# Minibinder variants against a Bacillota adenylate cyclase

The target is an adenylate cyclase from unclassified Bacillota, possibly a single domain of it.

Target sequence: MKENLEIELKCLLTHDQFECLLQKMNFSMPKIQVNTYYDTPFHDLQKRHWMCRIREVKNKYEFTLKTPGDGGLNEFECSLDEHNIHDPMILDLFAHSNIFPPLEPLGKTTTHRRKFVDEFGEWCLDFNEFDGFSDFEVEYELFEYLPEAQQRFTEVLKSCDVEYKQAKTKFERMLTYKKKIVD

Starting minibinder: MFREFDEPEERLYEAYVEAYKDFLRVFPGRFGDPELIRVRRAYLAALFEAYMAALEEERRERR

In silico complex, binder last:
């Protein structure tokens, strides 16, 4: 199992800005990620500002838990043999925090992700699909926080007429979009 | 959003949570012998499965 502090810059894009950035760096072909987000019936994770999900890429499953940390998000990851939020490891993890199953799906997102790695970190250029909505996004996950990395992010964005504004997470955006549908 | 529990379902959940807490009082450690961790995880999984079976039966009886 893997625990990290995630340091990530992110910005939403228009379709034209996405296409511009796609031409600026040698991004990979897109890979499809399906994310299913979970919480208890009593929203125990949301109350703590925690997020958990199971991500599927080509029949491989990864559980992720994100919790608040200093200057970013603490991230806990592990591989799963199948799509099962109630894997014994996950049950044990949540028991230590007095979070009791069952967890139920909150929603699902599909991301078409292209990657490019440079000396400061990993760029992700994403097309995201939510139920009834879609958006475009660029992320830069840093190996470590350096002012030079943030400057590079801003300069690359500026070359495609993007003013850097830190975007909300995919999870937060999913919840916002879900509320619009329920009306 | 999550489905609301009715009163019988809340009682089952509360009983399940109490059983979970009782087990953790006896077996609280996060670290330790890998065999003890495996046994703890197996017990928690078994307790979850029993709860889900009881919940499913309760829902079938009322649907």

All structures and binding outcomes here are computed predictions, not measurements.

## Met1Gln + Arg30Tyr

In the starting design, which is the first baseline, binder loop residues Met1 and Arg30 graze target Lys178 and rest on target His96, respectively. Predicted affinity falls sharply when both are mutated. The variant cannot be placed reliably on the target, so there are no contacts to explain the loss.

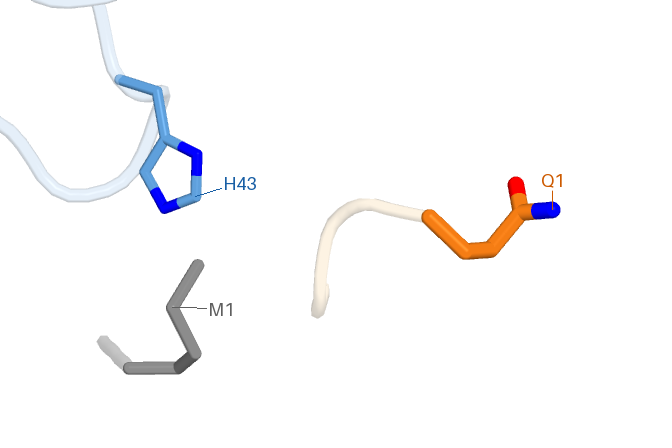
Met1Gln near target His43, overlaid on the baseline pose, with the old side chain gray, the new one orange and target residues blue. Each close-up shows one of several predicted models, with close polar atoms joined by dashes; the discussion ignores those that don't recur across predictions.

## Arg3His + Pro28Ala

Two other binder loop residues make marginal contacts, Arg3 with target Glu104 and Pro28 with target His96. The variant ranks far lower, and its pose is uncertain. Removing a proline may loosen the loop between the helices, but that effect cannot be separated from Arg3His.

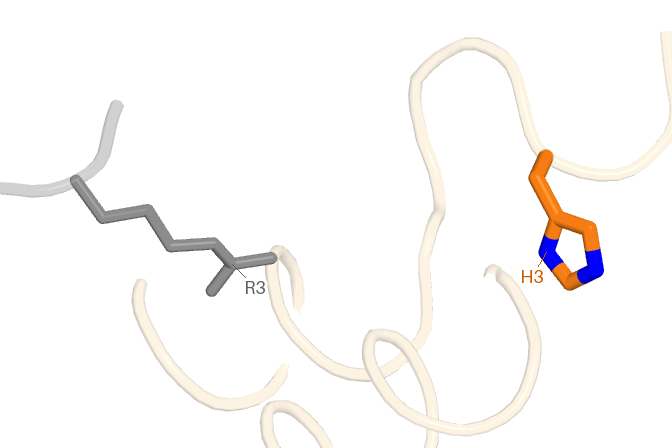
Arg3His overlaid on the baseline pose, with no target residue close enough to draw.

## Phe2Ser + Leu44Met

Binder Phe2, in the N-terminal loop, lies against target Asp39, Thr40, Pro41, His43 and Leu106, while Leu44 in helix 2 meets target Asp92. This pair is predicted to bind worse. No dependable pose emerges, though serine plausibly fails to cover the broad patch beneath the ring.

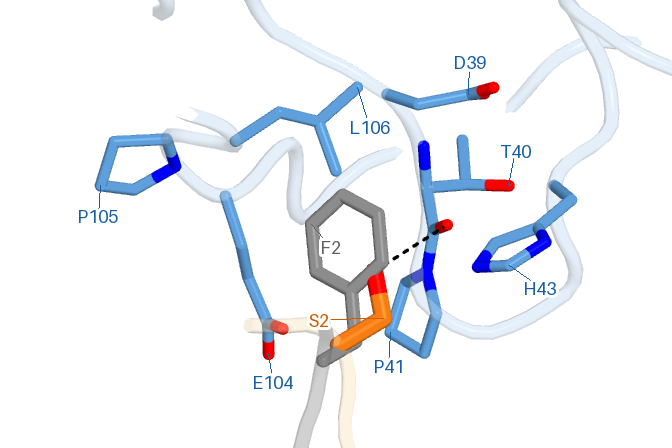
Phe2Ser with target Asp39, Thr40, Pro41, His43, Glu104, Pro105 and Leu106.

## Phe2Leu + Pro28Tyr

Leucine replaces the binder's Phe2 on that same patch, and tyrosine replaces Pro28 at the edge of target His96. Predicted affinity is much lower, and the binding mode is unresolved. Losing either the flat ring or the rigid proline could be responsible.

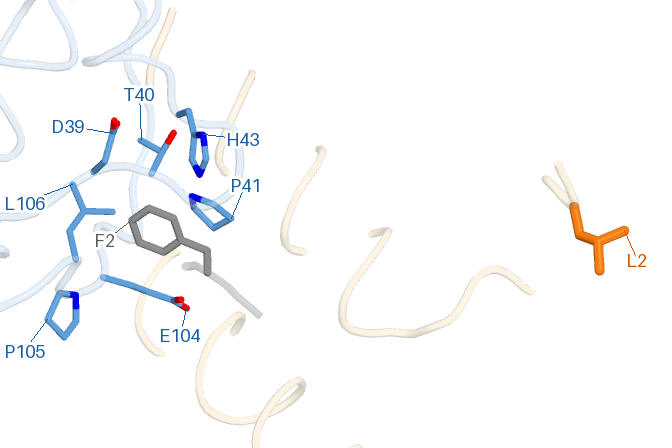
Phe2Leu overlaid on the baseline pose, with target Asp39, Thr40, Pro41, His43, Glu104, Pro105 and Leu106.

## Met1Leu + Val17Trp

Binder Met1 brushes target Lys178, and Val17 in helix 1 sits against target Phe100. With these mutations the design ranks far lower and has no reliable placement. Tryptophan may be too bulky for the space beside Phe100, although it is not tested alone.

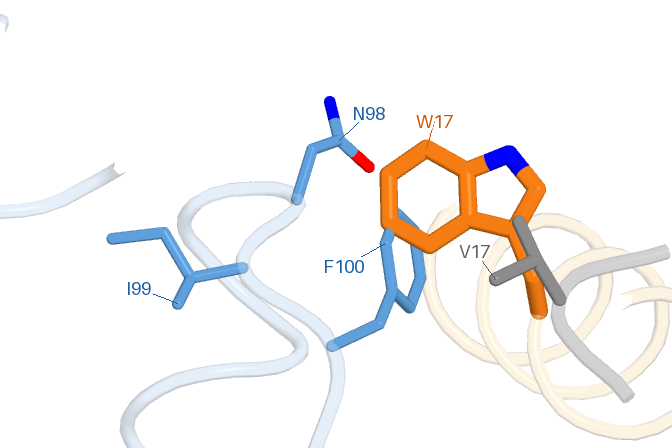
Val17Trp overlaid on the baseline pose, with target Asn98, Ile99 and Phe100.

## Met1Thr + Tyr20Leu

The binder's lightly engaged Met1 changes along with Tyr20, which reaches from helix 1 across target Ala95, Phe100 and Pro101. Predicted affinity falls steeply. Without a trustworthy pose, the cause remains open.

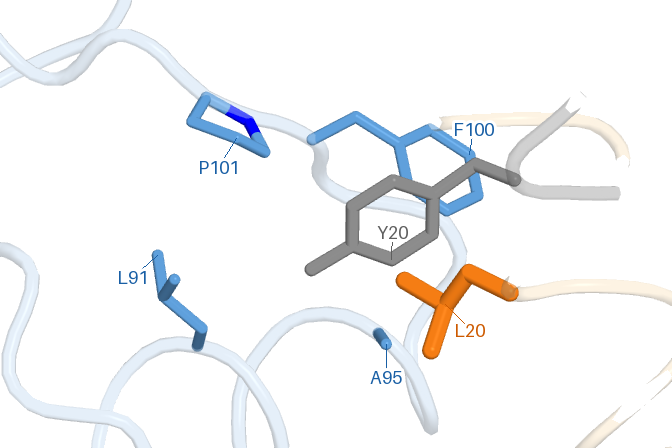
Tyr20Leu with target Leu91, Ala95, Phe100 and Pro101.

## Tyr20Val + Val26Arg

Valine replaces binder Tyr20 over target Ala95, Phe100 and Pro101, and arginine replaces Val26, a helix 1 residue with no lasting target contact. The variant is predicted to bind far worse. Its position on the target is uncertain, and either mutation could be at fault.

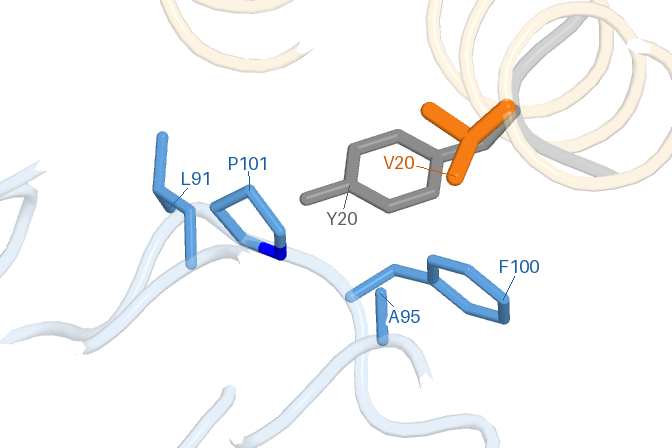
Tyr20Val with target Leu91, Ala95, Phe100 and Pro101.

## Tyr13His + Arg63Gln

Binder Tyr13, in helix 1, leans on target Phe42, whereas the C-terminal Arg63 has no regular partner on the target. The pair ranks much lower and yields no credible pose. Histidine is smaller and more polar than tyrosine, so it may be a poorer neighbor for Phe42.

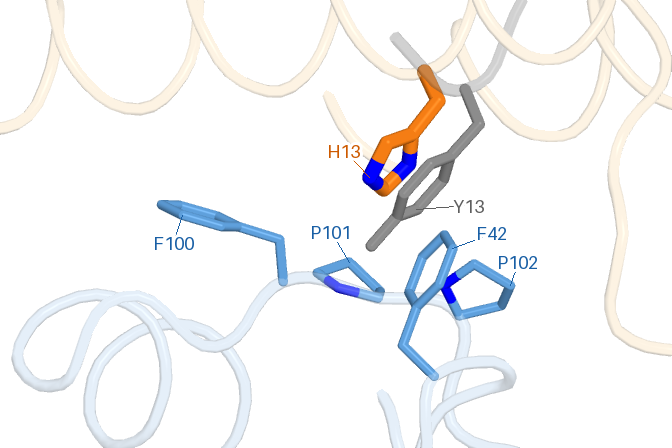
Tyr13His with target Phe42, Phe100, Pro101 and Pro102.

## Tyr13His + Phe48Tyr

The same mutation beside target Phe42 is paired with one at binder Phe48, which nestles from helix 2 among target His86, Leu91, Pro101 and Pro102. Predicted affinity is far lower, and the pose is again unresolved. Burying a hydroxyl at this largely nonpolar site could be costly, but Tyr13His might account for the loss by itself.

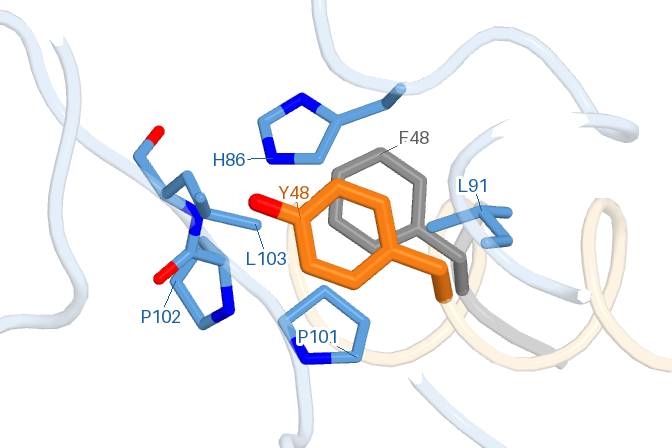
Phe48Tyr overlaid on the baseline pose, with target His86, Leu91, Pro101, Pro102 and Leu103.

## Met1Gln + Tyr20Val

The baseline is still the starting design, with binder Met1 grazing target Lys178 and Tyr20 covering target Ala95, Phe100 and Pro101. Predicted affinity rises sharply, and this variant becomes the baseline.

Gln1 makes no persistent contact, and Val20 touches only target Phe100. Binder Phe2 also loses its contacts with target Asp39, Thr40 and Leu106, so the changes do not readily explain the gain. A smaller residue at position 20 may let helix 1 settle differently. However, each mutation has already appeared in a variant that ranks far lower, so the accompanying mutation seems to matter.

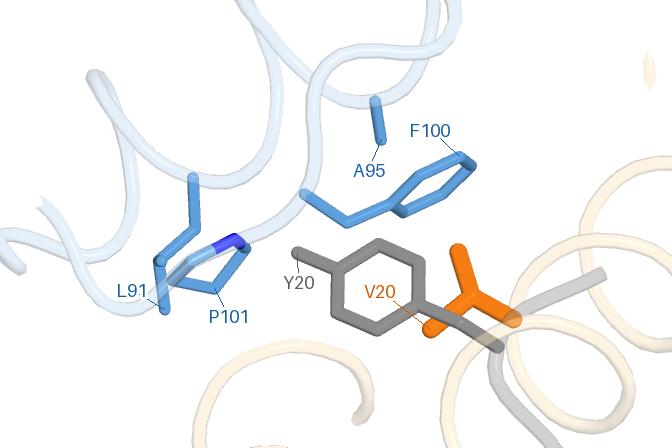
Tyr20Val with target Leu91, Ala95, Phe100 and Pro101.

## Phe5Trp + Val17Ile

Both mutations enlarge a binder side chain that faces an aromatic ring: loop residue Phe5 meets target Phe42, and Val17 meets target Phe100. The variant ranks far lower than the new baseline. Crowding is conceivable, but there is no reliable pose to support it.

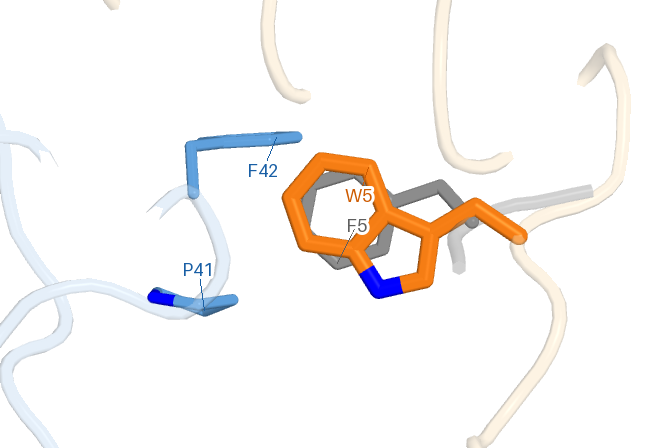
Phe5Trp overlaid on the baseline pose, with target Pro41 and Phe42.

## Tyr13Arg + Arg30Tyr

In this baseline, binder Tyr13 touches target Phe42 and Phe100 and hydrogen-bonds to the Phe100 backbone, while Arg30 rests on target His96. Predicted affinity is about the same, and the baseline stays.

Arg13 still lies against target Phe42 and bonds to the backbone of both Phe100 and Pro101. Tyr30 has no steady partner, and binder Arg40 now leans on target Asp92. Arginine's long stem and donor groups seem able to stand in for tyrosine, and the contact at position 30 looks dispensable here.

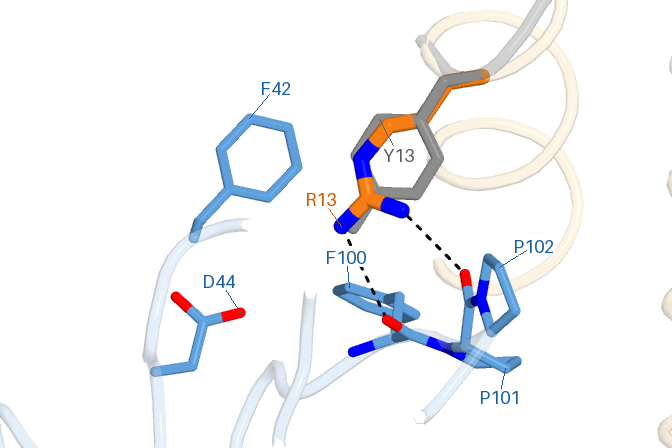
Tyr13Arg with target Phe42, Asp44, Phe100, Pro101 and Pro102.

## Tyr16Met + Phe48Asn

Binder Tyr16 in helix 1 and Phe48 in helix 2 both touch target Pro101, and Phe48 also meets target His86, Leu91 and Pro102. Replacing them gives a design predicted to bind far worse, with no clear placement. Aromatic rings stack well against proline, so losing both probably strips the center of the interface.

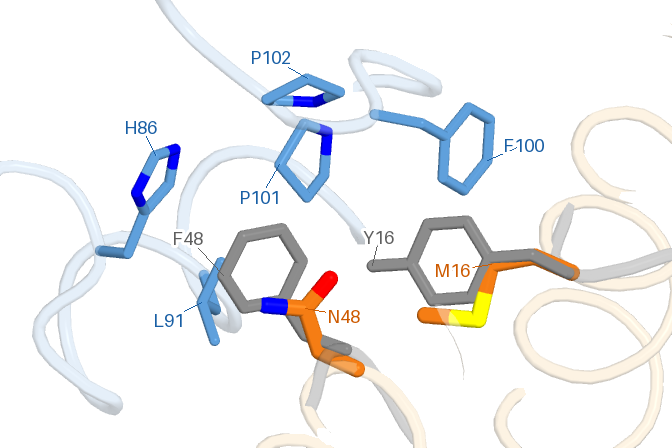
Phe48Asn and Tyr16Met overlaid on the baseline pose, with target His86, Leu91, Phe100, Pro101 and Pro102.

## Glu18Gln + Tyr43Glu

Neither Glu18 in the binder's helix 1 nor Tyr43 in helix 2 consistently touches the target. Predicted affinity falls. The new residues make no lasting contact either, so any cause is probably indirect, perhaps a change in the binder's own packing.

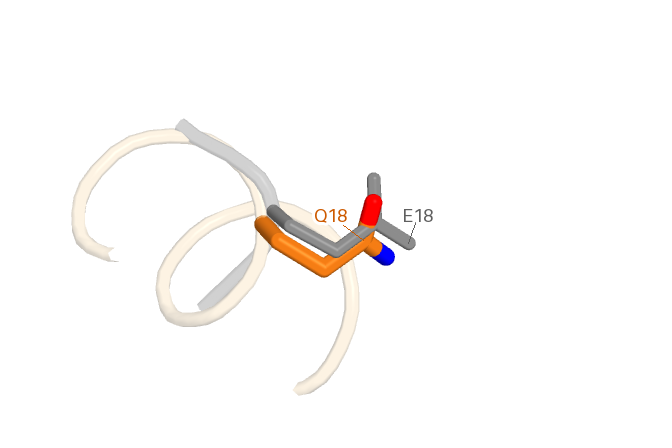
Glu18Gln, with no target residue close enough to draw.

## Phe5Trp + Tyr51Phe

Binder Phe5 sits against target Phe42, and Tyr51 in helix 2 only skims target Pro101 and Pro102. The variant is predicted to bind better, and both mutations are carried forward.

Trp5 spans target Pro41, Phe42 and Pro102, while Phe51 keeps the same faint contacts. The wider ring is a plausible source of the gain, but Phe5Trp ranks far lower when paired with Val17Ile, so removing the hydroxyl at position 51 may matter too.

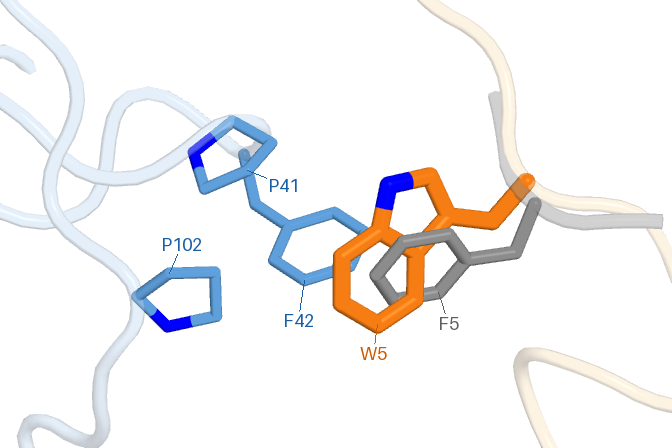
Phe5Trp with target Pro41, Phe42 and Pro102.

## Val17Ala + Arg41Gln

Binder Val17 touches target Phe100, and Arg41 in helix 2 lies along target Pro88, Met89 and Asp92, forming a salt bridge with the last. The ranking is essentially unchanged, and neither mutation is kept.

Ala17 still reaches Phe100. Gln41 retains the same neighbors and trades the salt bridge for a hydrogen bond, while binder Leu24 gains contact with target His96. A long polar side chain may therefore suffice at position 41, even without a charge.

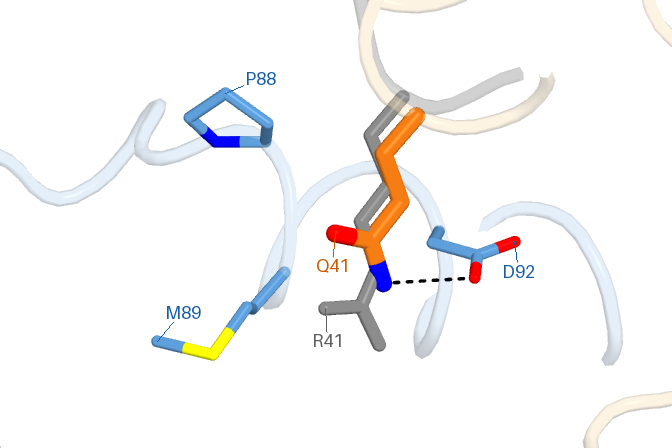
Arg41Gln with target Pro88, Met89 and Asp92.

## Glu10Leu + Val17Ile

In the binder's helix 1, Glu10 has no stable target contact and Val17 rests on target Phe100. Predicted affinity is higher, making this variant the baseline.

Leu10 now meets target Phe42, Ile17 stays on Phe100, and binder Tyr13 adds a hydrogen bond to the backbone of target Pro101. More nonpolar cover for Phe42 is a likely reason, though neither mutation is isolated. Trp5 and Ile17 now coexist alongside Leu10 and Phe51, so their earlier result suggests no inherent clash.

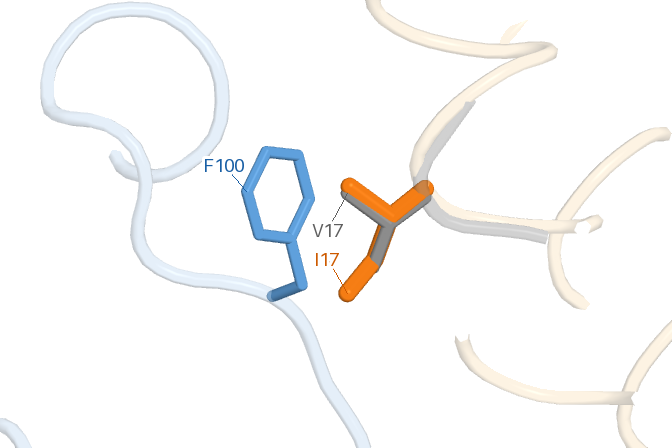
Val17Ile with target Phe100.

## Tyr13Arg + Ala45Gly

Binder Tyr13 now touches target Phe42, Phe100 and Pro101 and bonds to the backbone of the latter two, while Ala45 in helix 2 sits on target Pro88. Predicted affinity holds roughly level, so the baseline stands.

Arg13 keeps Phe42 and the backbone bonds and adds a salt bridge to target Asp44, but Gly45 only brushes target Pro88 and Leu91. Target Pro102 gains binder Phe51 but loses Phe48 and Met52, and binder Leu24 leaves target Ala95. The new charge pair may be offset by looser packing.

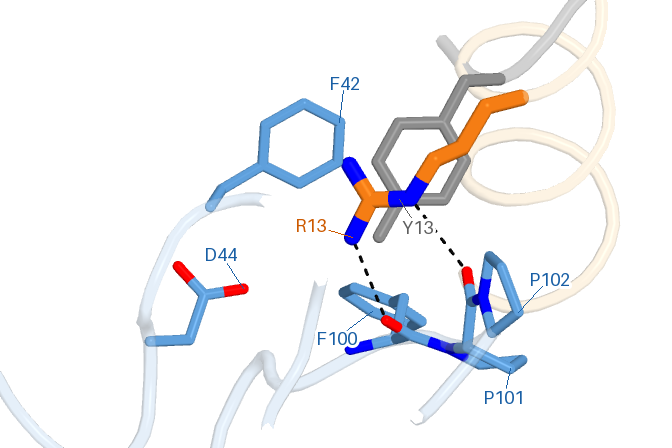
Tyr13Arg with target Phe42, Asp44, Phe100, Pro101 and Pro102.

## The resulting design

The best design overall is Met1Gln + Phe5Trp + Glu10Leu + Val17Ile + Tyr20Val + Tyr51Phe. It is predicted to bind far better than the start, with a confidently modelled interface.

Final sequence: QFREWDEPELRLYEAYIEAVKDFLRVFPGRFGDPELIRVRRAYLAALFEAFMAALEEERRERR

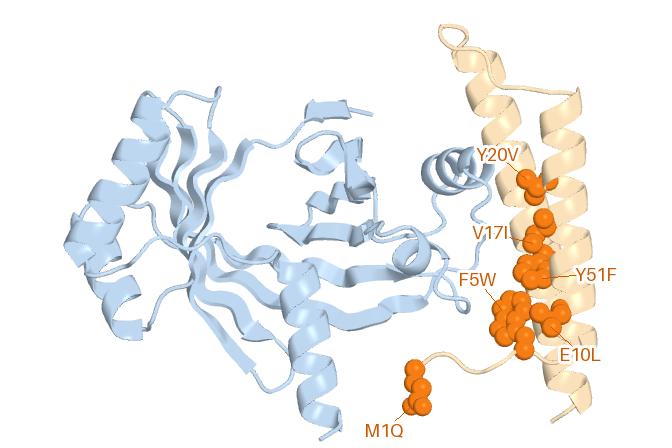
The final complex, with the target pale blue, the binder pale orange and side chains that differ from the start as orange spheres.

## What this target wants from a binder

The predictions favor nonpolar cover for target Phe100, Pro101 and Pro102. Binder Tyr16 and Phe48 supply aromatic rings against Pro101, and Met52 meets Pro102. Binder Ile17, Val20 and Lys21 surround target Phe100, where modest aliphatic side chains suit positions 17 and 20, depending on the other mutations present.

Around target Pro41 and Phe42, the favored binder residues are phenylalanine at 2, tryptophan at 5 and leucine at 10. Position 13 appears to need a side chain that both lies against target Phe42 and reaches the backbone of Phe100 and Pro101, as tyrosine and arginine do.

Target Asp92 provides a polar anchor, with salt bridges to binder Arg40 and Arg41, although glutamine appears tolerated at 41. Nearby, binder Leu44 rests on target Asp92 and Ala45 on target Pro88.

The predictions disfavor variants that remove the rings at binder positions 2, 16 and 48, or that carry His13, Trp17, Leu20, Tyr48 or a replacement for Pro28. All of this evidence comes from paired mutations, and the same mutation can rank very differently with another partner, so each is best judged in the sequence that will carry it.